Designing a minibinder against a nucleic acid-binding protein from Armatimonadota

The target is a nucleic acid-binding protein from Armatimonadota; the sequence shown may be only one of its domains. The binder is a 94-residue minibinder made of helices. Nothing here was measured in a laboratory: structures and effects alike are computed by a structure prediction model.

Target sequence: MPTVIILDTGVLSNCVVPLNRGRSTNLSLAEACREWLADCEQNGATILVCAVAYYEALCEIERRQAVAQRTRLVTYCFQAGRFIPLNTSHLEAPAFLWAQARNVGLTTANDAALDGDVLLCAQVQSLGFTSTDYVVATTNTKHLSRFVNADEWQNISPTL
Starting binder sequence: GRPAARAPLLPPLRRAIRYARDYERFFRAFRRAREEGEVTKDETGLAWAAYRLLSRALDRGDEELVEELLANPEARRYLVAFARVILRDARENG

Folding the sequences together gives this model.
Amino acid sequence: MPTVIILDTGVLSNCVVPLNRGRSTNLSLAEACREWLADCEQNGATILVCAVAYYEALCEIERRQAVAQRTRLVTYCFQAGRFIPLNTSHLEAPAFLWAQARNVGLTTANDAALDGDVLLCAQVQSLGFTSTDYVVATTNTKHLSRFVNADEWQNISPTL
Amino acid sequence: GRPAARAPLLPPLRRAIRYARDYERFFRAFRRAREEGEVTKDETGLAWAAYRLLSRALDRGDEELVEELLANPEARRYLVAFARVILRDARENG
């Protein structure tokens, strides 16, 4: 895996799922993803969370009134230097990317889904990584791989 | 399933676990299996979960949990997929 892993909303949302640490034989894809991410960190990966992914994860948590998950999200995102805040330059680039995608008909998705993807990609591009230094870990690549180095977490070995 | 039917699974599972202790081998093997249409991304994630759970149970000597995993039809399905994909990689790249 690259040394930098940037989380999309789907992977970030899995990070706050409670772990079943008991003697359960039940399998959970969300728990598997959270354990995979912990392996990445143990093996020396730097984890980054863009403001858009935090916002989108928080929206669903607030809608469900999941207070314990909200606390886990805030704690995870705002420790270890993970959080990447927005600034005005992060708004200009995604507006351009959004317009490009719509003008060439690249998506039939609703505008909110396109907005989140282009904002995330603009924040990632602003960090100035080369394509070999990072990966955006996602549960679904969607349109991300058009603009950034993105892959599904199941394709990313949790070892450097 | 029937209790006696579970015992034959453990030797190939132990071989697969030993080989996949290098996690790159797991992800390489399953990436290929995905590219060939043999497994989905969800099956990869659940095979990862099942492998990790069985490996920890074996390392702790938790024989009761090992038996429970092999008796659980869902867990057994993903452990069989794990062994099949991993042991193929071991034959071809080991």
């Amino acid at each position: 895996m690259p040394t930098v892993i940037i989380l999309d909303t789907g992977v970030l949302s899995n990070c706050v799922v409670p772990l079943n640490r008991g003697r359960s034989t039940n399998l959970s894809l969300a728990e598997a993803c959270r354990e995979w991410l912990a392996d990445c960190e143990q093996n020396g990966a730097t984890i980054l969370v863009c403001a858009v992914a935090y916002y989108e994860a928080l929206c669903e948590i607030e809608r469900r009134q999941a207070v314990a998950q909200r606390t886990r999200l805030v704690t995870y995102c705002f420790q270890a230097g993970r959080f990447i805040p927005l600034n005005t330059s992060h708004l200009e680039a995604p507006a351009f990317l959004w317009a490009q995608a719509r003008n060439v008909g690249l998506t039939t998705a609703n505008d909110a889904a396109l907005d989140g993807d282009v904002l995330l990609c603009a924040q990632v591009q602003s960090l100035g990584f080369t394509s070999t230094d990072y990966v955006v870990a996602t549960t679904n690549t969607k349109h991300l791989s058009r603009f950034v180095n993105a892959d599904e977490w199941q394709n990313i070995s949790p070892t450097l | 399933g029937r209790p006696a039917a579970r015992a034959p699974l453990l030797p190939p599972l132990r071989r697969a676990i030993r080989y996949a202790r290098d996690y790159e081998r797991f992800f390489r093997a399953f990436r290929r299996a995905r590219e060939e249409g043999e497994v989905t991304k969800d099956e990869t994630g659940l095979a990862w979960a099942a492998y990790r759970l069985l490996s920890r149970a074996l390392d702790r000597g938790d024989e009761e949990l090992v038996e429970e995993l092999l008796a659980n039809p869902e867990a057994r399905r993903y452990l069989v997929a794990f062994a099949r994909v991993i042991l193929r990689d071991a034959r071809e790249n080991g």

In the starting model, binder helices 2 and 3 carry most of the interface. On helix 2, F27 lies against target W36 and the 154–158 stretch, while R31 and R34 form salt bridges with target D151 and E152. On helix 3, K41 also pairs with target E152, L46 covers target L27 to L29, W48 meets target A32 and P158, and R52 and R56 pair with target D39 and E35. Further along, D62 and L65 meet target R23, N72 hydrogen-bonds to target T25, and Y78 rests on target L27. This design is the first reference.

Problem: What happens when binder helix 2 takes E35R, a reversal of charge, and helix 3 takes G45A, which adds one methyl group?

Solution: The pair is predicted to be very harmful, and the reference stays. Binder residue 35 has no steady target contact before or after. G45 lightly meets target L29, A32, W153 and Q154, whereas A45 rests on W153 alone. Elsewhere F27 loses target W36, R31 loses its salt bridge with D151, and K41 loses its backbone hydrogen bond to Q154. The two substitutions cannot be separated.

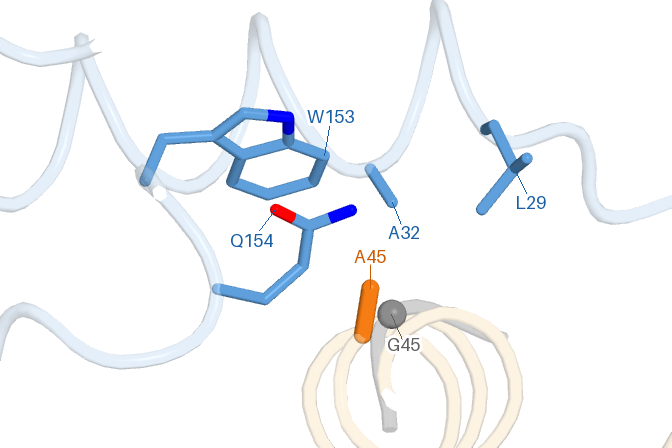
G45A on the binder, with the old side chain gray, the new one orange and target residues L29, A32, W153 and Q154 blue. The close-ups each come from a single predicted structure, whose polar contacts are dashed; the text counts only contacts that most of the models share.

Problem: Can helix 2 do with a small polar side chain at R34S while helix 3 takes a bulkier one at A50V?

Solution: Predicted affinity falls sharply, so neither substitution is kept. In the reference, R34 has a salt bridge with target E152 and a hydrogen bond to N155, and A50 touches target L27. The variant is not placed with confidence, so its new contacts cannot be read. Serine has no charge to offer E152, which may be part of the loss.

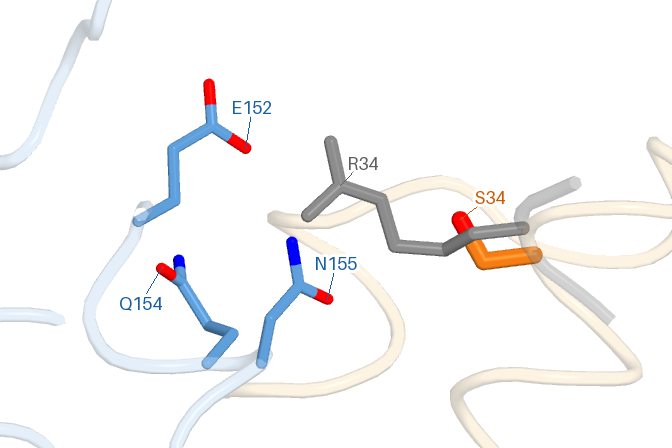
R34S on the binder, beside target residues E152, Q154 and N155.

Problem: How does the interface respond to F27Y, which adds a hydroxyl to an aromatic ring on helix 2, together with L46I, a change of shape on helix 3?

Solution: The modelled interface deteriorates badly, and the reference is unchanged. F27 sits against target W36, Q154, I156, S157 and P158, and L46 against L27, S28 and L29. No reliable placement emerges for either new side chain. Perhaps the added polar group suits these surroundings poorly, but the contacts do not settle it, nor do they say which substitution matters more.

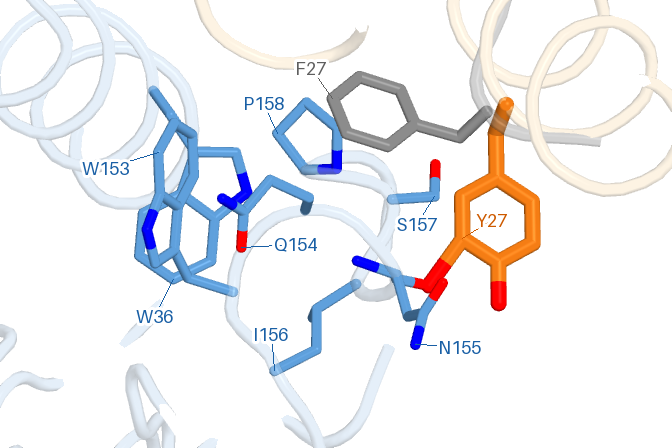
F27Y on the binder, with target residues W36, W153, Q154, N155, I156, S157 and P158.

Problem: What do L65E, which puts an acid on helix 4, and N72G, which removes a side chain from a loop, do together?

Solution: A large predicted loss follows, and both are dropped. L65 lies on target R23, but E65 makes no steady contact, even though its charge is opposite to that of R23. N72 gives up its hydrogen bond to target T25, leaving G72 with only a slight touch there. L69 also loses T25 and A50 loses L27, while A49 gains A32. Glycine has no side chain to replace the lost hydrogen bond, a likely contributor.

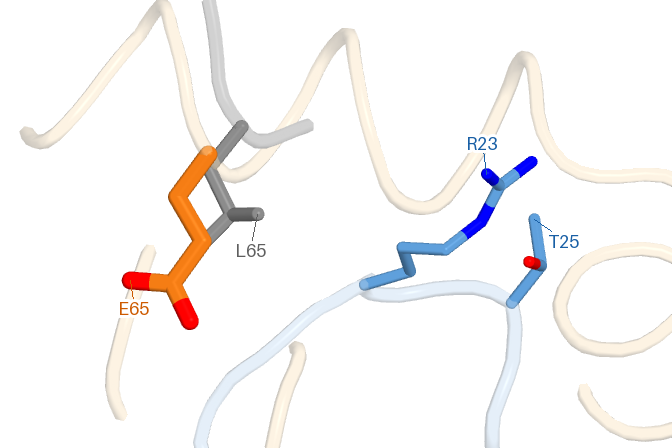
L65E on the binder, near target residues R23 and T25.

Problem: Two arginines give way at once, through R34V on helix 2 and R52Y on helix 3. Can a nonpolar and an aromatic side chain stand in for them?

Solution: Predicted affinity is far lower, and the reference keeps both arginines. R34 pairs with target E152 and hydrogen-bonds to N155; R52 pairs with target D39. The model finds no dependable pose for the variant. Both substitutions remove a positive charge that faces an acid, which probably costs something, though the share of each is unknown.

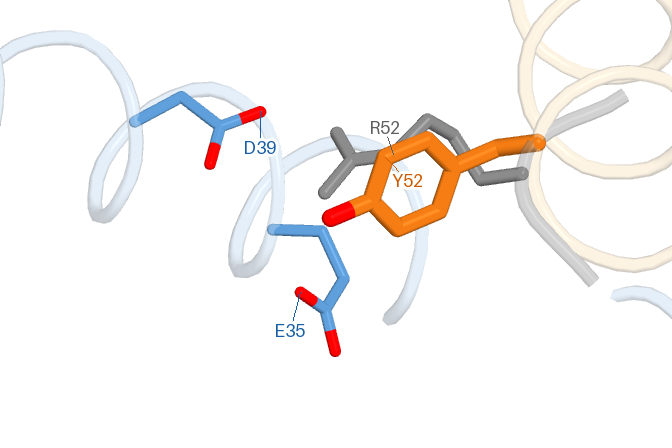
R52Y on the binder, with target residues E35 and D39.

Problem: What if R31E reverses a charge on helix 2 while E64L turns an acid on helix 4 into a nonpolar side chain?

Solution: This design is predicted to be strongly harmful, and the reference stands. R31 has a salt bridge with target D151 and lies against N155; E31 keeps no steady contact. Residue 64 only grazes target R23 in either form. F27 loses W36, K41 loses its backbone hydrogen bond to Q154, and T44 loses Q154. An acid at 31 would probably be repelled by D151.

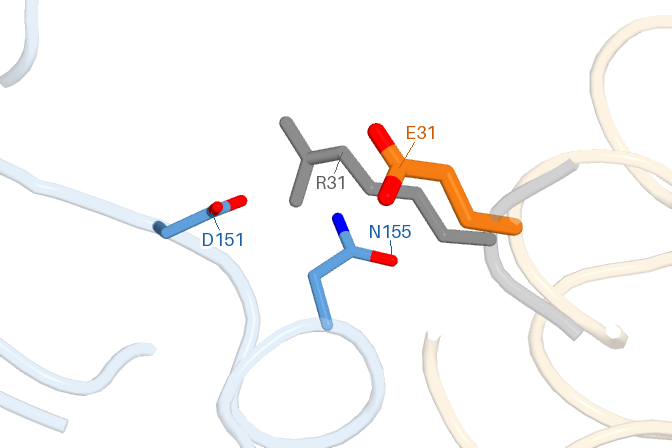
R31E on the binder, with target residues D151 and N155.

Problem: Helix 2 now takes F27H, a smaller and more polar ring, and helix 4 takes L65Y, a larger aromatic one. Where does that leave the interface?

Solution: The pair is predicted to be harmless, with affinity about the same, and the reference is retained. H27 keeps target S157 and P158 and hydrogen-bonds to the backbone of Q154, but gives up W36 and I156. Y65 extends the contact from R23 to S24 and T25 and hydrogen-bonds to the backbone of S24. Gains at one position may offset losses at the other, though this design cannot prove it.

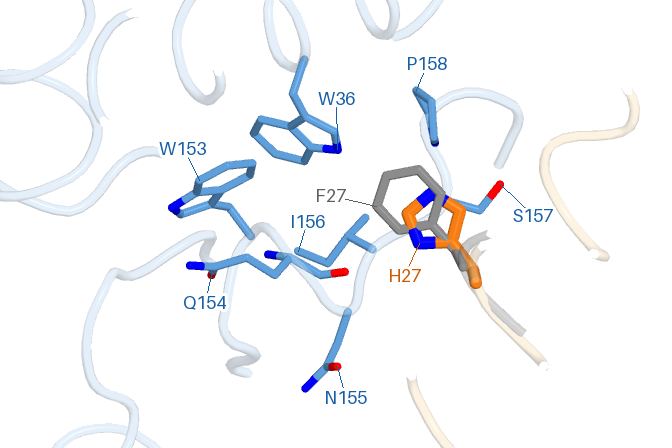
F27H on the binder, with target residues W36, W153, Q154, N155, I156, S157 and P158.

Problem: Can two aromatic side chains be given up, by W48S on helix 3 and Y78L on helix 5?

Solution: The modelled interface deteriorates greatly, so both aromatics remain in the reference. W48 covers target A32 and P158, and Y78 rests on target L27. Neither replacement is placed confidently. Serine is much smaller than tryptophan and probably leaves part of that surface uncovered, but the effect of Y78L cannot be split off.

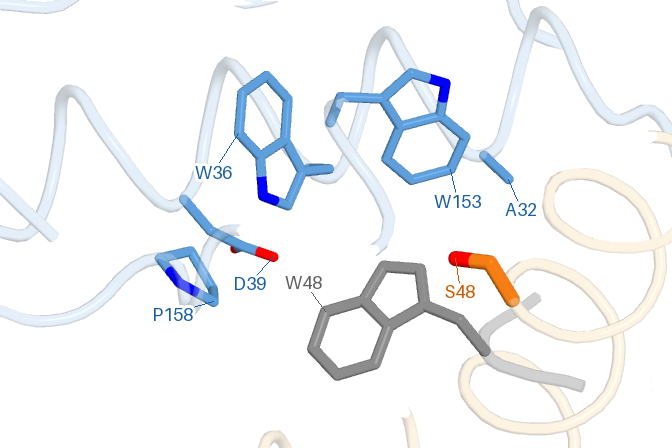
W48S on the binder, laid onto the earlier design's pose, with target residues A32, W36, D39, W153 and P158.

Problem: On helix 3, what comes of K41S, which trades a long charged side chain for a short neutral one, alongside A50F, which adds a large ring?

Solution: A large predicted loss results, and the reference does not change. K41 pairs with target E152, hydrogen-bonds to the backbone of T139 and makes a backbone hydrogen bond to Q154. S41 keeps the Q154 bond and hydrogen-bonds to E152, but loses T139 and the charge pairing. F50 gains T25 beside L27, while Y78 loses L27. More contact at position 50 does not rescue the design; the missing charge at 41 may matter.

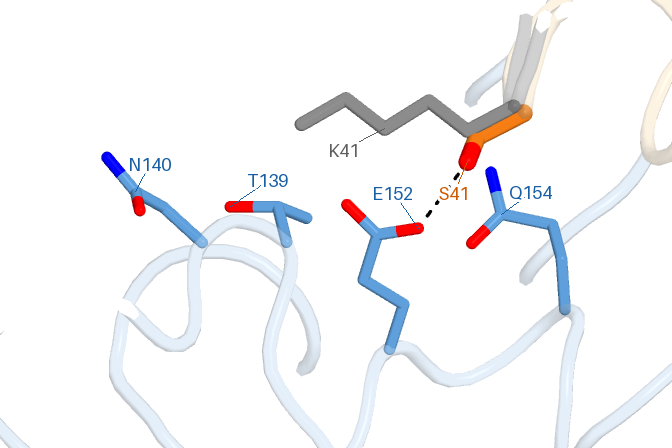
K41S on the binder, with target residues T139, N140, E152 and Q154.

Problem: Would R34L, a sizeable nonpolar side chain on helix 2, serve any better in company with L65V, a trimmed one on helix 4?

Solution: Predicted affinity decreases steeply, and neither is carried forward. R34 has its salt bridge with target E152 and hydrogen bond to N155; L34 retains only a faint touch on N155. V65 no longer reaches R23 steadily, though E68 gains contact with T25. Leucine has bulk but cannot pair with an acid, a plausible part of the cost.

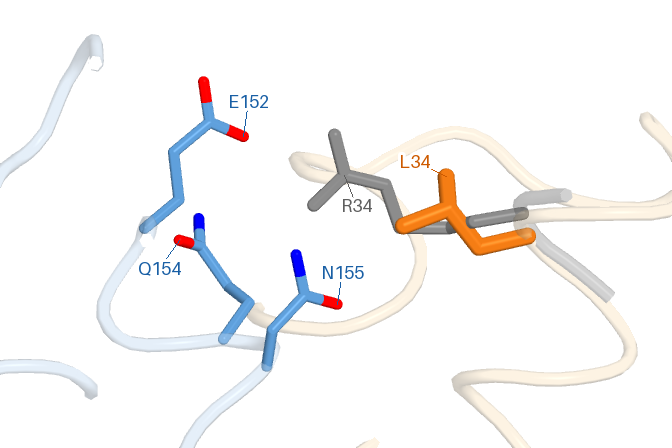
R34L on the binder, with target residues E152, Q154 and N155.

Problem: What if the charges are simply removed, with R31Q on helix 2 and E68A on helix 4?

Solution: The result is predicted to be very harmful, leaving the reference as it was. R31 pairs with target D151 and lies on N155, whereas E68 makes only light contact with R23 and T25. The variant has no trustworthy pose. Glutamine is polar but uncharged, so it cannot keep the salt bridge, which may explain some of the loss.

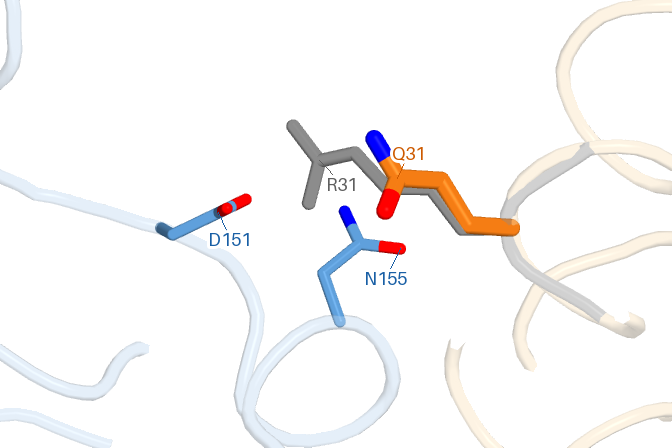
R31Q on the binder, laid onto the earlier design's pose, with target residues D151 and N155.

Problem: How much depends on L53T on helix 3 and E68Q on helix 4, both exchanges for neutral polar side chains?

Solution: Predicted affinity is essentially unchanged, and the reference is kept. L53 only skims target S24, T25 and L27, and T53 only S24. E68 lightly meets R23 and T25, and Q68 just T25. F27 gains N155. Little contact was at stake, which probably explains the small effect.

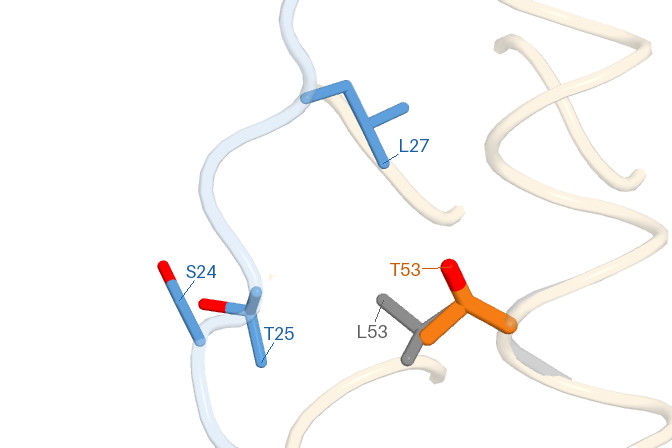
L53T on the binder, with target residues S24, T25 and L27.

Problem: Does the interface accept E24S, a shorter side chain on helix 2, with N72L, a nonpolar one in the loop?

Solution: It does not in the model: the predicted loss is large, and the reference stays. E24 has slight contact with target S157 and T159, while N72 hydrogen-bonds to T25. Neither new side chain gets a confident placement. Leucine cannot replace the side-chain hydrogen bond of N72, a possible reason, but the blame cannot be divided.

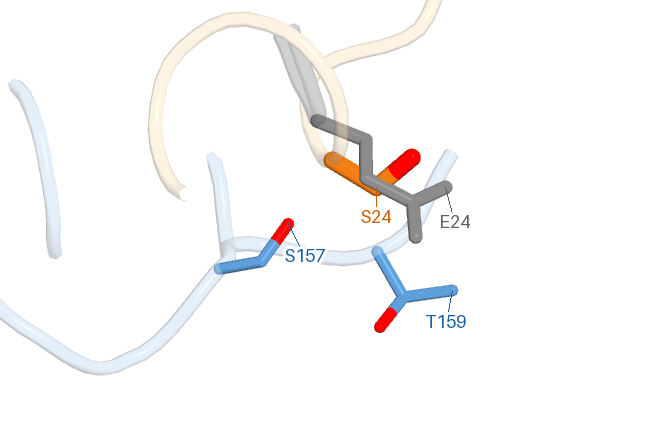
E24S on the binder, with target residues S157 and T159.

Problem: Helix 3 gains bulk through A49L, and helix 4 again receives the tyrosine of L65Y. What does this pairing do?

Solution: The modelled interface improves plainly, and this design becomes the new reference, carrying both A49L and L65Y. A49 lightly meets target L27 and A32; L49 lies firmly on L27, E31 and A32. Y65 adds G22 and S24 to the old contact with R23, with hydrogen bonds to the backbone of G22 and S24. A50 loses L27. The larger nonpolar surface of L49 probably helps, but the gain belongs to the pair.

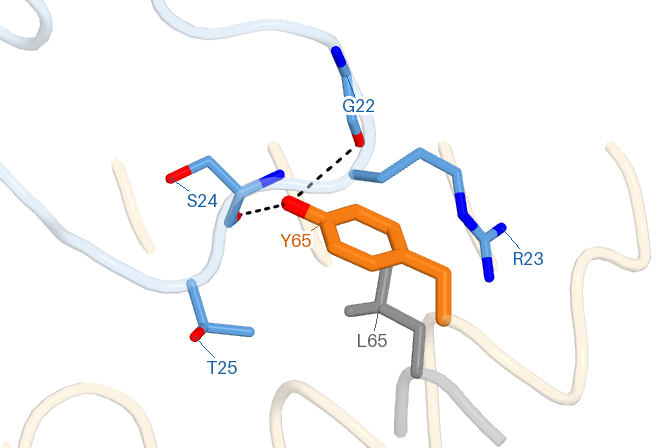
L65Y on the binder, with target residues G22, R23, S24 and T25.

Problem: Starting from that new reference, what do E24Y on helix 2 and D62Q in the loop bring?

Solution: They bring a large predicted loss, so the reference still carries only A49L and L65Y. In it, E24 hydrogen-bonds to target S157 and D62 has a salt bridge with R23. The variant is not confidently posed. Glutamine lacks the charge needed to pair with R23, one likely cost, while the part played by E24Y stays unclear.

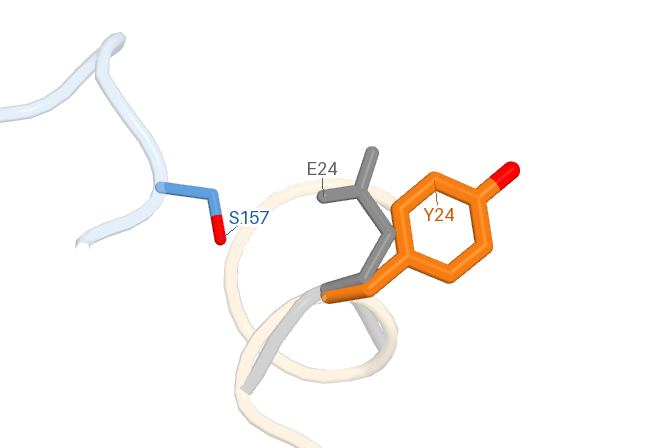
E24Y on the binder, laid onto the earlier design's pose, with target residue S157.

Problem: What follows when W48Y exchanges one aromatic for another on helix 3 and A75M lengthens a nonpolar side chain on helix 5?

Solution: Predicted affinity is higher by a plain margin, and both substitutions join A49L and L65Y in the reference. W48 lies against target W36, D39 and P158; Y48 keeps W36 and hydrogen-bonds to D39, but gives up P158. M75 turns a light touch on T25 and L27 into fuller contact. K41 swaps its backbone hydrogen bond to Q154 for side-chain contact there, and R56 now sits near the like-charged R21. Tyrosine's mix of ring and polar group may suit W36 and D39, though A75M may share the credit.

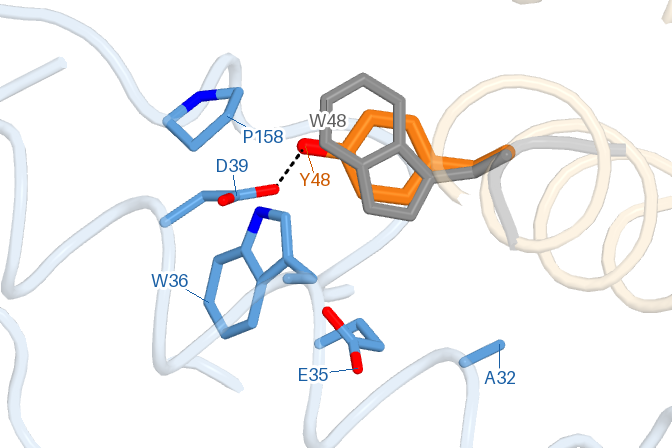
W48Y on the binder, with target residues A32, E35, W36, D39 and P158.

The best design overall is therefore the starting binder with W48Y, A49L, L65Y and A75M. Its predicted affinity is far higher than that of the start, and its interface is modelled with confidence.

Final binder sequence: GRPAARAPLLPPLRRAIRYARDYERFFRAFRRAREEGEVTKDETGLAYLAYRLLSRALDRGDEEYVEELLANPEMRRYLVAFARVILRDARENG

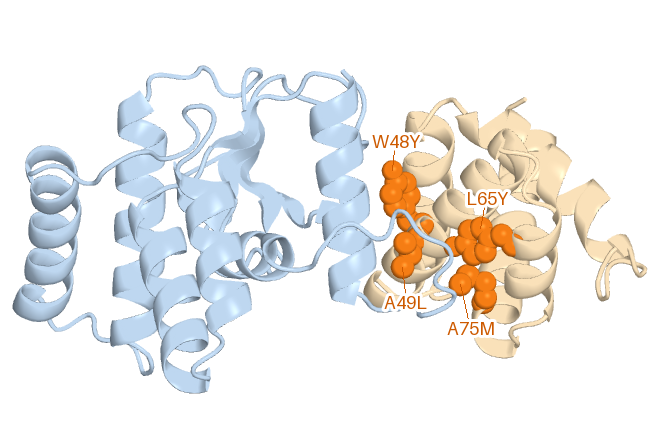
The whole final complex, with the target pale blue, the binder pale orange and the side chains that differ from the start shown as orange spheres.

What does this target want from a binder? The predictions favor positive side chains on helix 2 facing target D151, E152 and N155. Every replacement tried at R31 (E, Q) and R34 (S, V, L) came with a large predicted loss, always beside a second substitution. K41 and R52, which face E152 and D39, also look worth keeping, on the evidence of one paired design each. Around target R23, an acid at 62 seems useful. Position 65 favors tyrosine over glutamate or valine, although tyrosine brought a gain only with A49L and no change with F27H.

Nonpolar and aromatic side chains suit the surface around target L27, A32 and W36: leucine at 49, methionine at 75 and tyrosine at 48, where serine fared badly. Position 27 favors a ring, but not just any ring, since histidine was tolerated in its pair and tyrosine was not. It also seems wise to keep E24 and N72, and to avoid stripping charge from residues that pair with the target. Since all substitutions came in pairs, each of these lessons is a prediction to be tested singly.